The target is the bacterial large ribosomal subunit protein bL17.

Target sequence: MRHRLSKNKLSRPSNQRKALLRNLVSDTIMHGRIKTTKAKAKEARPILEKMITLSKTKDFNSIRKVSEFILDKSVVDHLFENVSEKFTERNGGYSRIVLLGTRQGDNAEIALLELVD

Starting minibinder sequence: GVLEQLKKLKEELEFANLLFRRAREAYAWKVLEAPEDELSEEEKEKKLKQNLKEYKKARKSAFEIYTKERKELLAQLQ

Predicted starting complex, target first:
Amino acid sequence: MRHRLSKNKLSRPSNQRKALLRNLVSDTIMHGRIKTTKAKAKEARPILEKMITLSKTKDFNSIRKVSEFILDKSVVDHLFENVSEKFTERNGGYSRIVLLGTRQGDNAEIALLELVD
Amino acid sequence: GVLEQLKKLKEELEFANLLFRRAREAYAWKVLEAPEDELSEEEKEKKLKQNLKEYKKARKSAFEIYTKERKELLAQLQ
């Protein structure tokens, strides 16, 4: 008996989740910070950190790996040209999550995902 | 298909080369704009030479990878 049949097949959540995470990571790269829910920030942060680590090696394979996720070439360009320079001497810890309290209405925990200066 | 993969591979190389060129140019401008008390003219010349060397190395390495993968893709048409 399939353990998760009723949810995974009907909603196709992996594609929608991937697109949302792509947008969160891309926006953080372009703007330096983004306000989102705590859960989404926690999910996006390791991906953002991976993209920044890859951007520190400006070679063909690293560019291709980043481009497979981000898709928007202007974001990839900004990451490799501008953002990566901020973290040349750092190995990890490029971003942080700052809790901003709860959102009115649904009481979702809101957080700021931001690049470290 | 193979032909579509060949097109994608070529586009990937062109994009990577664009990024290598932009990185080289951005660094060169930063060096040229540095105040004389931060970098002497001799230091600027040395940094610009090294920057060009790294750019050429990146393009060469990318082309070698591209050529290898292109050969592998073309072999699939047999």

All structures and binding effects described here are predicted by computation, and none has been measured.

Is binding diminished with tyrosine in place of the binder's Phe15 and isoleucine in place of its Phe20? In the starting design, which is the first template, Phe15 rests against the target's Ile63, Lys73 and Val76, and Phe20 against its Asp59 and Ile63.

Yes, predicted binding is greatly diminished, and the template stays. The mutant has no reliable modelled position on the target. An added hydroxyl at 15 or a lost ring at 20 could disturb the packing around the target's Ile63, but the two effects cannot be separated.

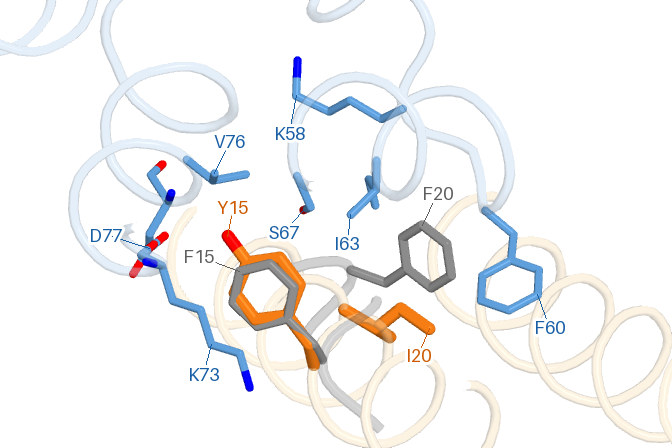
Tyrosine in place of Phe15 and isoleucine in place of Phe20, overlaid on the template's pose near target Ile63, Lys73 and Val76, with old side chains gray, new ones orange and target residues blue. These views use one predicted model apiece and draw its polar contacts as dashes; the description keeps to bonds found in a majority of the models.

Does phenylalanine in place of Leu18, a residue on the binder's first helix with no steady target contact, make a better or a worse binder?

A far better one, by prediction, and this mutant becomes the template. The new ring only grazes the target's Asp77, so the contacts do not explain the size of the gain.

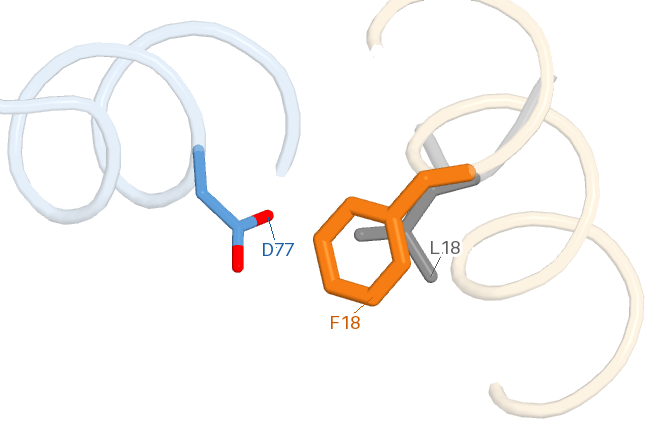
Phenylalanine in place of Leu18, beside target Asp77.

Are arginine in place of Leu9 and leucine in place of Phe20 likely to strengthen binding? The template's Leu9 lies against the target's Phe60, while Phe20 meets the target's Lys58, Asp59 and Ile63.

No, they are predicted to weaken it severely, and neither is kept. No dependable arrangement of the complex emerges. Arginine brings a charge to a hydrophobic contact and leucine offers less surface than phenylalanine, so either or both may be responsible.

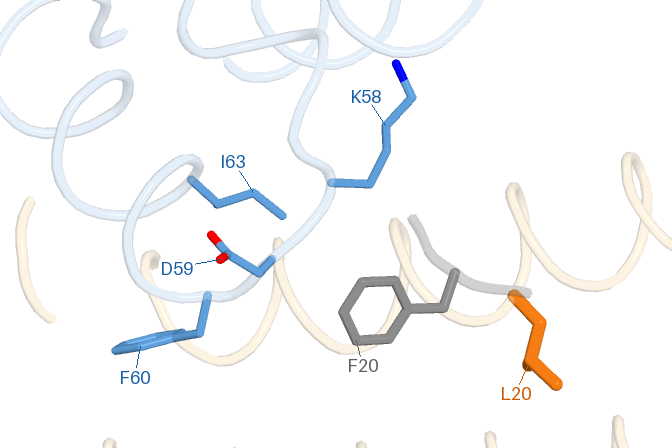
Leucine in place of Phe20, with target Lys58, Asp59, Phe60 and Ile63.

Is binding diminished in the mutant with isoleucine in place of Leu19 and arginine in place of Trp29? Both sit on the first helix, where Leu19 touches the target's Ile63 and Asp77 and Trp29 has no lasting contact with the target.

No, predicted binding is enhanced, and both substitutions enter the template. Ile19 keeps the old contacts and also reaches the target's Phe80, while Arg29 stays out of the interface. Nearby, the binder's Phe18 settles against target Asp77, and its Arg22 gains a salt bridge to target Glu81. The branched isoleucine may fit this hydrophobic patch better, although neither substitution can be credited alone.

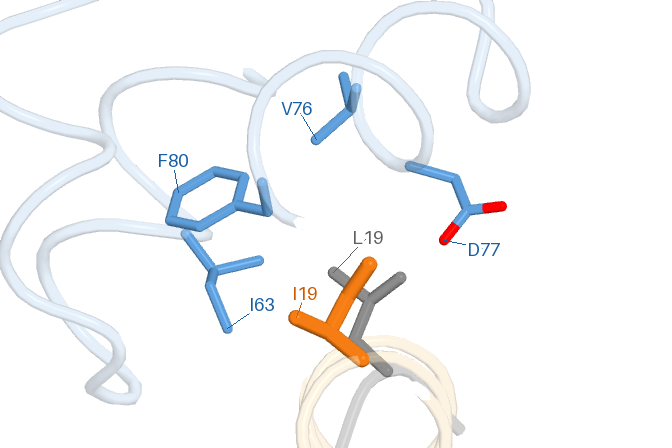
Isoleucine in place of Leu19, among target Ile63, Val76, Asp77 and Phe80.

Would leucine in place of Phe15, together with arginine in place of Phe20, give a better or a worse binder? The first ring covers the target's Ile63, Lys73 and Val76, and the second its Asp59 and Ile63.

A far worse binder is predicted, so the template is unchanged. The mutant cannot be placed on the target with confidence. Both aromatic rings flanking the target's Ile63 are gone, which plausibly strips much of the hydrophobic cover from that residue.

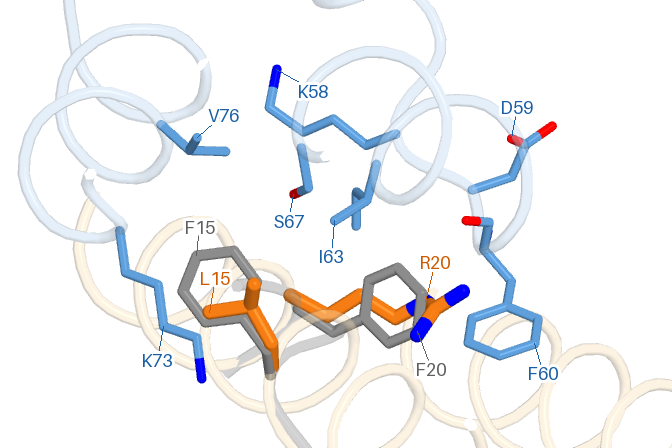
Leucine in place of Phe15 and arginine in place of Phe20, overlaid on the template's pose near target Asp59, Ile63, Lys73 and Val76.

Is arginine in place of the binder's Tyr27, which makes no consistent contact with the target, likely to strengthen binding?

No, the predicted effect is about neutral, and the template keeps tyrosine. Arg27 forms a salt bridge with the target's Glu85 but also comes close to its positively charged Lys58. The attraction and the repulsion may roughly cancel.

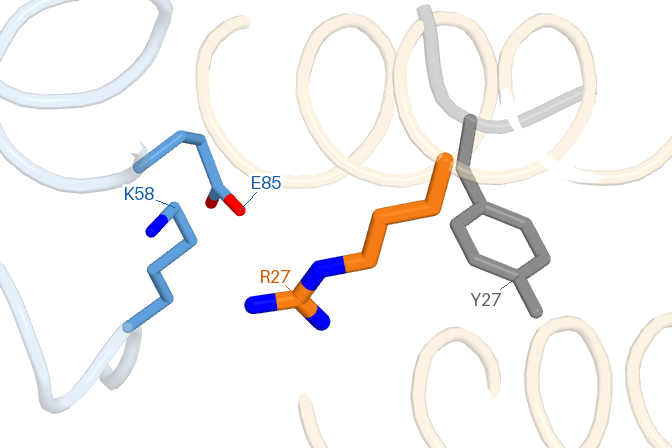
Arginine in place of Tyr27, with target Lys58 and Glu85.

Is binding diminished when the only substitution is arginine in place of Phe20, the binder ring that lies on the target's Asp59 and Ile63?

Yes, computed binding falls sharply, with no trustworthy bound structure, and Phe20 stays. Arginine might seem a natural partner for Asp59, but this position appears to need a broad nonpolar surface against Ile63. This substitution could also be enough to account for the loss seen when it is paired with leucine at 15.

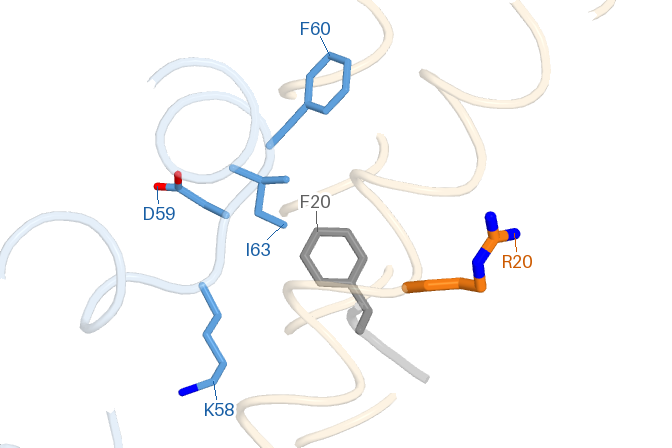
Arginine in place of Phe20, overlaid on the template's pose near target Lys58, Asp59, Phe60 and Ile63.

Could you assess whether tyrosine in place of Phe18, which leans on the target's Asp77, makes this a better or a worse binder?

Neither; predicted binding stays comparable, and phenylalanine is retained. Tyr18 leans on the same aspartate, which suggests that the ring supplies the contact and the hydroxyl adds little.

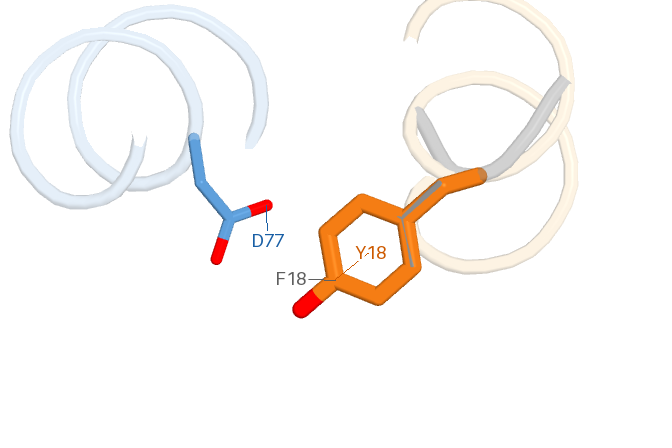
Tyrosine in place of Phe18, beside target Asp77.

Are glutamate in place of Leu9 and tryptophan in place of Ala16 likely to strengthen binding? Both original binder residues touch the target's Phe60.

No, they are expected to weaken it greatly, and both are dropped. The modelling finds no convincing way for the two proteins to meet. Glutamate puts a charge beside a nonpolar ring, and tryptophan needs far more room than alanine, so either could spoil the fit around Phe60.

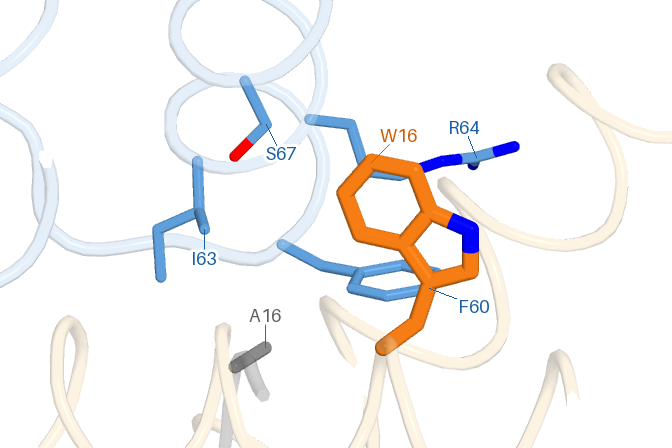
Tryptophan in place of Ala16, overlaid on the template's pose near target Phe60, Ile63, Arg64 and Ser67.

Is binding diminished with just tyrosine in place of Ala16, whose methyl group sits against the target's Phe60?

Yes, it is greatly diminished in the prediction, and alanine remains. Tyr16 itself touches the target's Asp59, Phe60 and Ile63, but the binder's Phe20 loses its contacts with Asp59 and Ile63, and its Phe18 comes away from target Asp77. The large ring seems to crowd out a neighbour, showing how one residue can gain contacts at the expense of the whole interface.

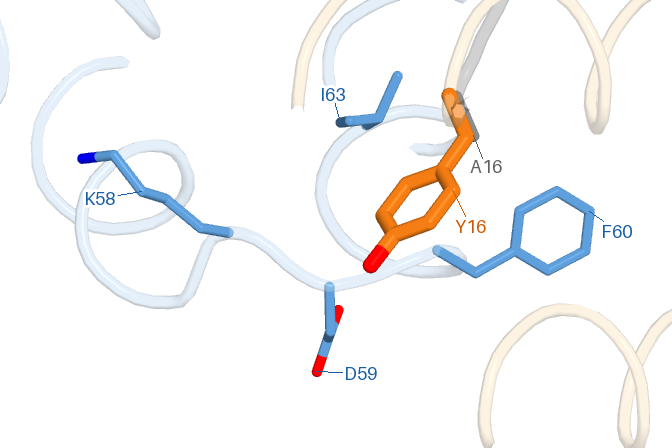
Tyrosine in place of Ala16, with target Lys58, Asp59, Phe60 and Ile63.

Does glutamate in place of both Ala23 and Ala62 produce a better or a worse binder? Ala23, on the binder's first helix, touches the target's Lys58, and Ala62, on the binder's second helix, touches the target's Phe60.

A much worse one, as modelled, and the template stands. The mutant's position on the target is uncertain. Glu23 could in principle pair with Lys58, but it would also lie near the target's Phe80 and Glu81, while Glu62 would press a charge against Phe60. Which costs more is unresolved.

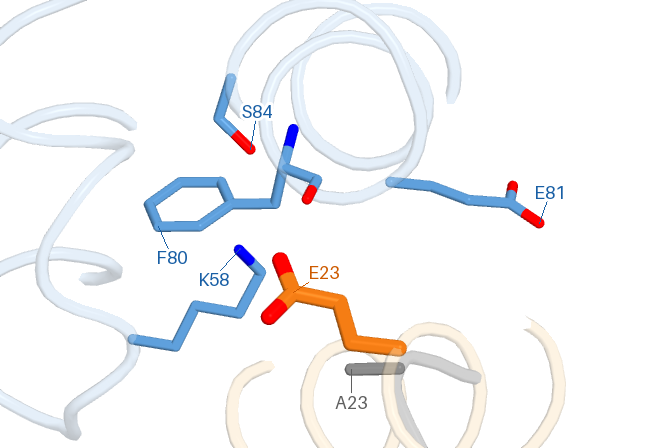
Glutamate in place of Ala23, overlaid on the template's pose near target Lys58, Phe80, Glu81 and Ser84.

Is lysine in place of both Arg21 and Glu25 likely to strengthen binding? Neither of these first-helix binder residues holds a steady contact with the target.

No, the pair is predicted to be roughly neutral and is not carried forward. The lysines do not engage the target either, which probably explains why even a charge reversal at 25 is tolerated.

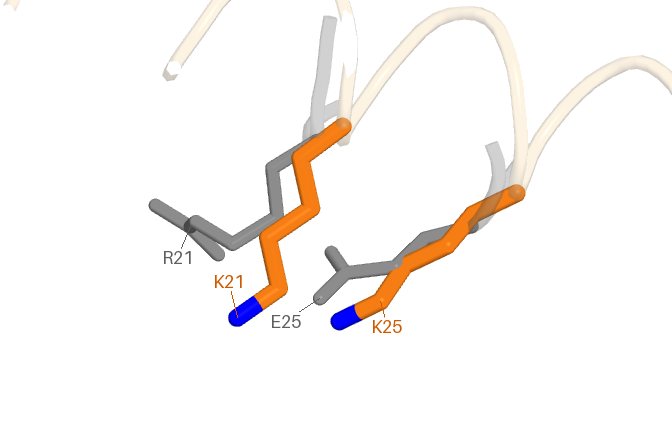
Lysine in place of Arg21 and of Glu25, with no target residue close enough to be drawn.

Is binding diminished with valine in place of Ala23, the small binder residue touching Lys58 in a target loop?

No, it is predicted to be enhanced, and this mutant becomes the template. Val23 keeps the Lys58 contact and extends to the target's Phe80. The binder's Ala26 now meets target Glu81, although Arg22 gives up its salt bridge to that residue. A modest increase in nonpolar bulk probably fills space beside Phe80, and the added packing appears to outweigh the lost charge pair.

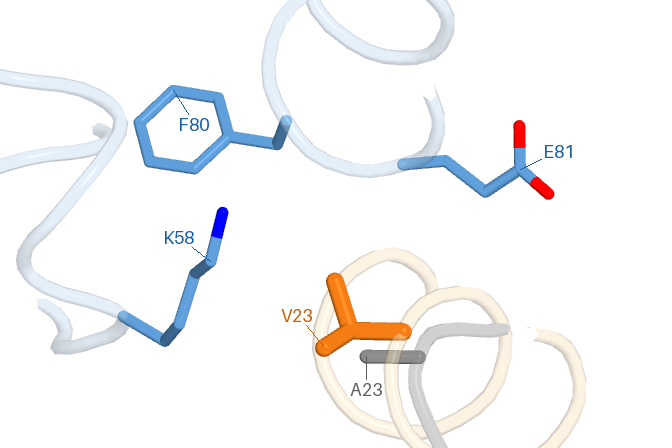
Valine in place of Ala23, with target Lys58, Phe80 and Glu81.

Is the binder better or worse with leucine in place of Ile65, which reaches from its second helix to the target's Phe60?

Neither; computed binding is comparable, and isoleucine stays. Leu65 touches the same ring, so this contact seems to accept either branching pattern in a hydrophobic side chain of this size.

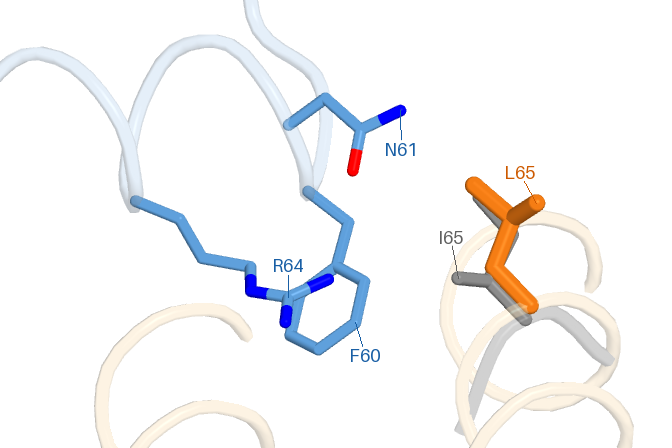
Leucine in place of Ile65, with target Phe60, Asn61 and Arg64.

Is phenylalanine in place of Leu13, a first-helix binder residue that also rests on the target's Phe60, likely to strengthen binding?

No, the prediction is essentially unchanged, and the template keeps leucine. Phe13 maintains the contact with Phe60. Pairing two aromatic rings apparently offers nothing here beyond the nonpolar surface that leucine already provides.

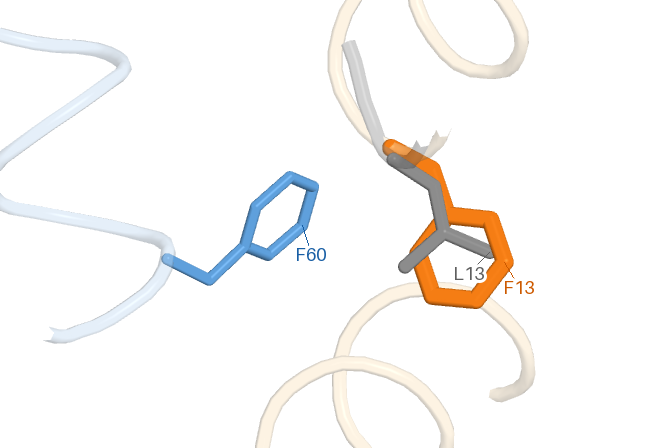
Phenylalanine in place of Leu13, beside target Phe60.

Is binding diminished with tryptophan in place of Ile19, which nestles among the target's Ile63, Asp77 and Phe80?

Yes, the predicted loss is large, and Ile19 is retained. No well-defined binding position is found for the mutant. Leucine and isoleucine are both accommodated at this central site, so the likeliest reason is that the rigid double ring of tryptophan is too big for it.

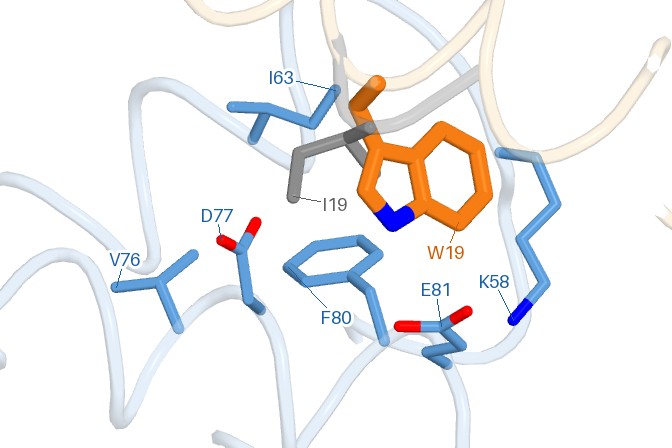
Tryptophan in place of Ile19, with target Ile63, Val76, Asp77 and Phe80.

Would leucine in place of Glu12 and alanine in place of Phe15 turn this into a better or a worse binder? Glu12 lies along the target's Phe60 and Arg64 and forms a salt bridge with the latter, while Phe15 covers the target's Ile63, Lys73 and Val76.

A far worse binder, according to the prediction, and neither substitution is adopted. The modelled complex is too uncertain for its contacts to be read. The mutant removes a charge pair and a large hydrophobic surface at once, and both losses may contribute.

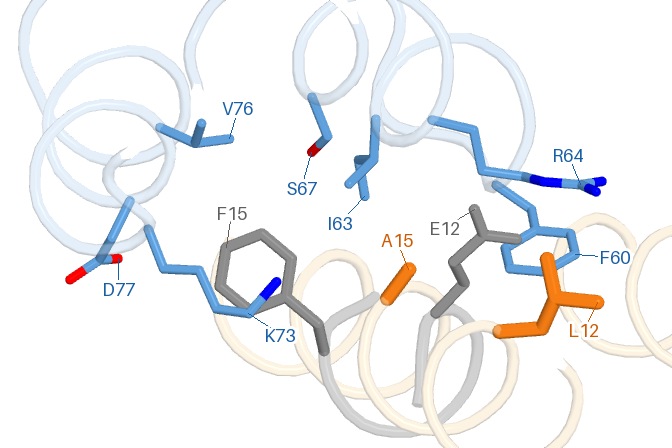
Leucine in place of Glu12 and alanine in place of Phe15, overlaid on the template's pose near target Phe60, Ile63, Arg64, Lys73 and Val76.

Is tryptophan in place of Glu12 likely to strengthen binding, given that the glutamate touches the target's Phe60 and pairs with its Arg64?

No, it is predicted to weaken binding, and glutamate stays. Trp12 still lies against both target residues but cannot form the salt bridge. This suggests that the negative charge matters here and that packing does not replace it.

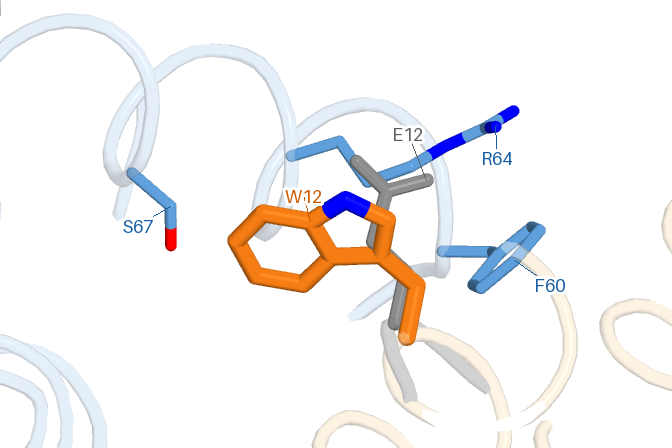
Tryptophan in place of Glu12, with target Phe60, Arg64 and Ser67.

Is binding diminished with glycine in place of Ala26, the first-helix binder residue that rests against the target's Glu81?

No, predicted binding is about the same, and the template keeps alanine. Gly26 only brushes Glu81, so the methyl group's contact at this edge of the interface probably contributes little.

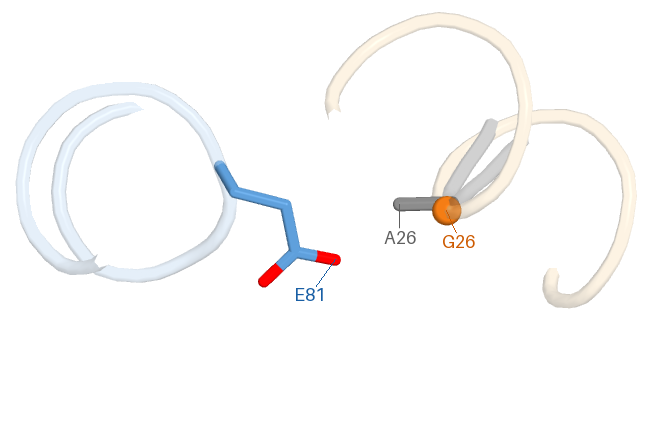
Glycine in place of Ala26, beside target Glu81.

Which design ranks highest overall?

It is the template carrying phenylalanine in place of Leu18, isoleucine in place of Leu19, valine in place of Ala23 and arginine in place of Trp29. It is predicted to bind far better than the starting design, and its interface is modelled with confidence.

Its sequence: GVLEQLKKLKEELEFANFIFRRVREAYARKVLEAPEDELSEEEKEKKLKQNLKEYKKARKSAFEIYTKERKELLAQLQ

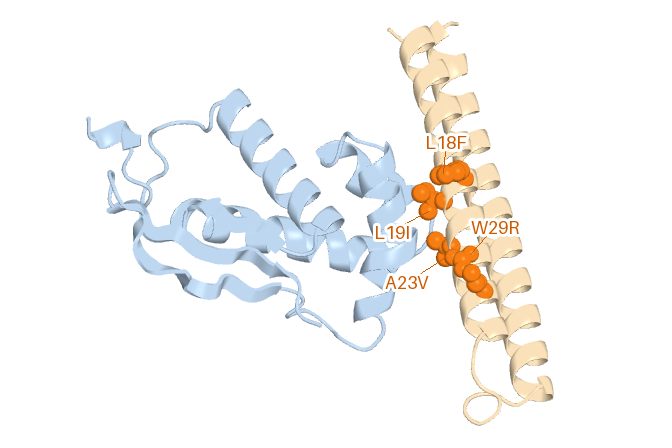
The whole final complex, with the target pale blue, the binder pale orange and the side chains that differ from the start shown as orange spheres.

What does this target want from a binder?

The predictions favor a helical face that covers the target's Phe60, Ile63 and Phe80 with closely fitted nonpolar side chains. The binder's Leu13, Ala16, Ala62 and Ile65 surround Phe60. Position 16 does best small, whereas 13 also accepts phenylalanine and 65 leucine. The binder's Phe15, Ile19 and Phe20 enclose Ile63, with a medium aliphatic residue favored at 19 and phenylalanine at 20. Phenylalanine is also the safest choice at 15, though it is only ever replaced alongside another substitution. Valine at 23 joins Ile19 on the target's Phe80, and an aromatic ring at 18, either phenylalanine or tyrosine, is favored beside the target's Asp77.

Around this core, the modelled interface pairs the binder's Glu12 and Glu69 with target Arg64, and its Arg22 with target Asp77. Of these, only Glu12 is varied, and the predictions favor keeping its charge. The substitutions tried at binder positions 21, 25, 26 and 27 make little difference.

The predictions disfavor large aromatic side chains at binder positions 16 and 19, arginine at 20, and giving up the salt bridge at 12. Charged residues at 9, 23 and 62 also look best avoided, although that evidence comes only from double mutants.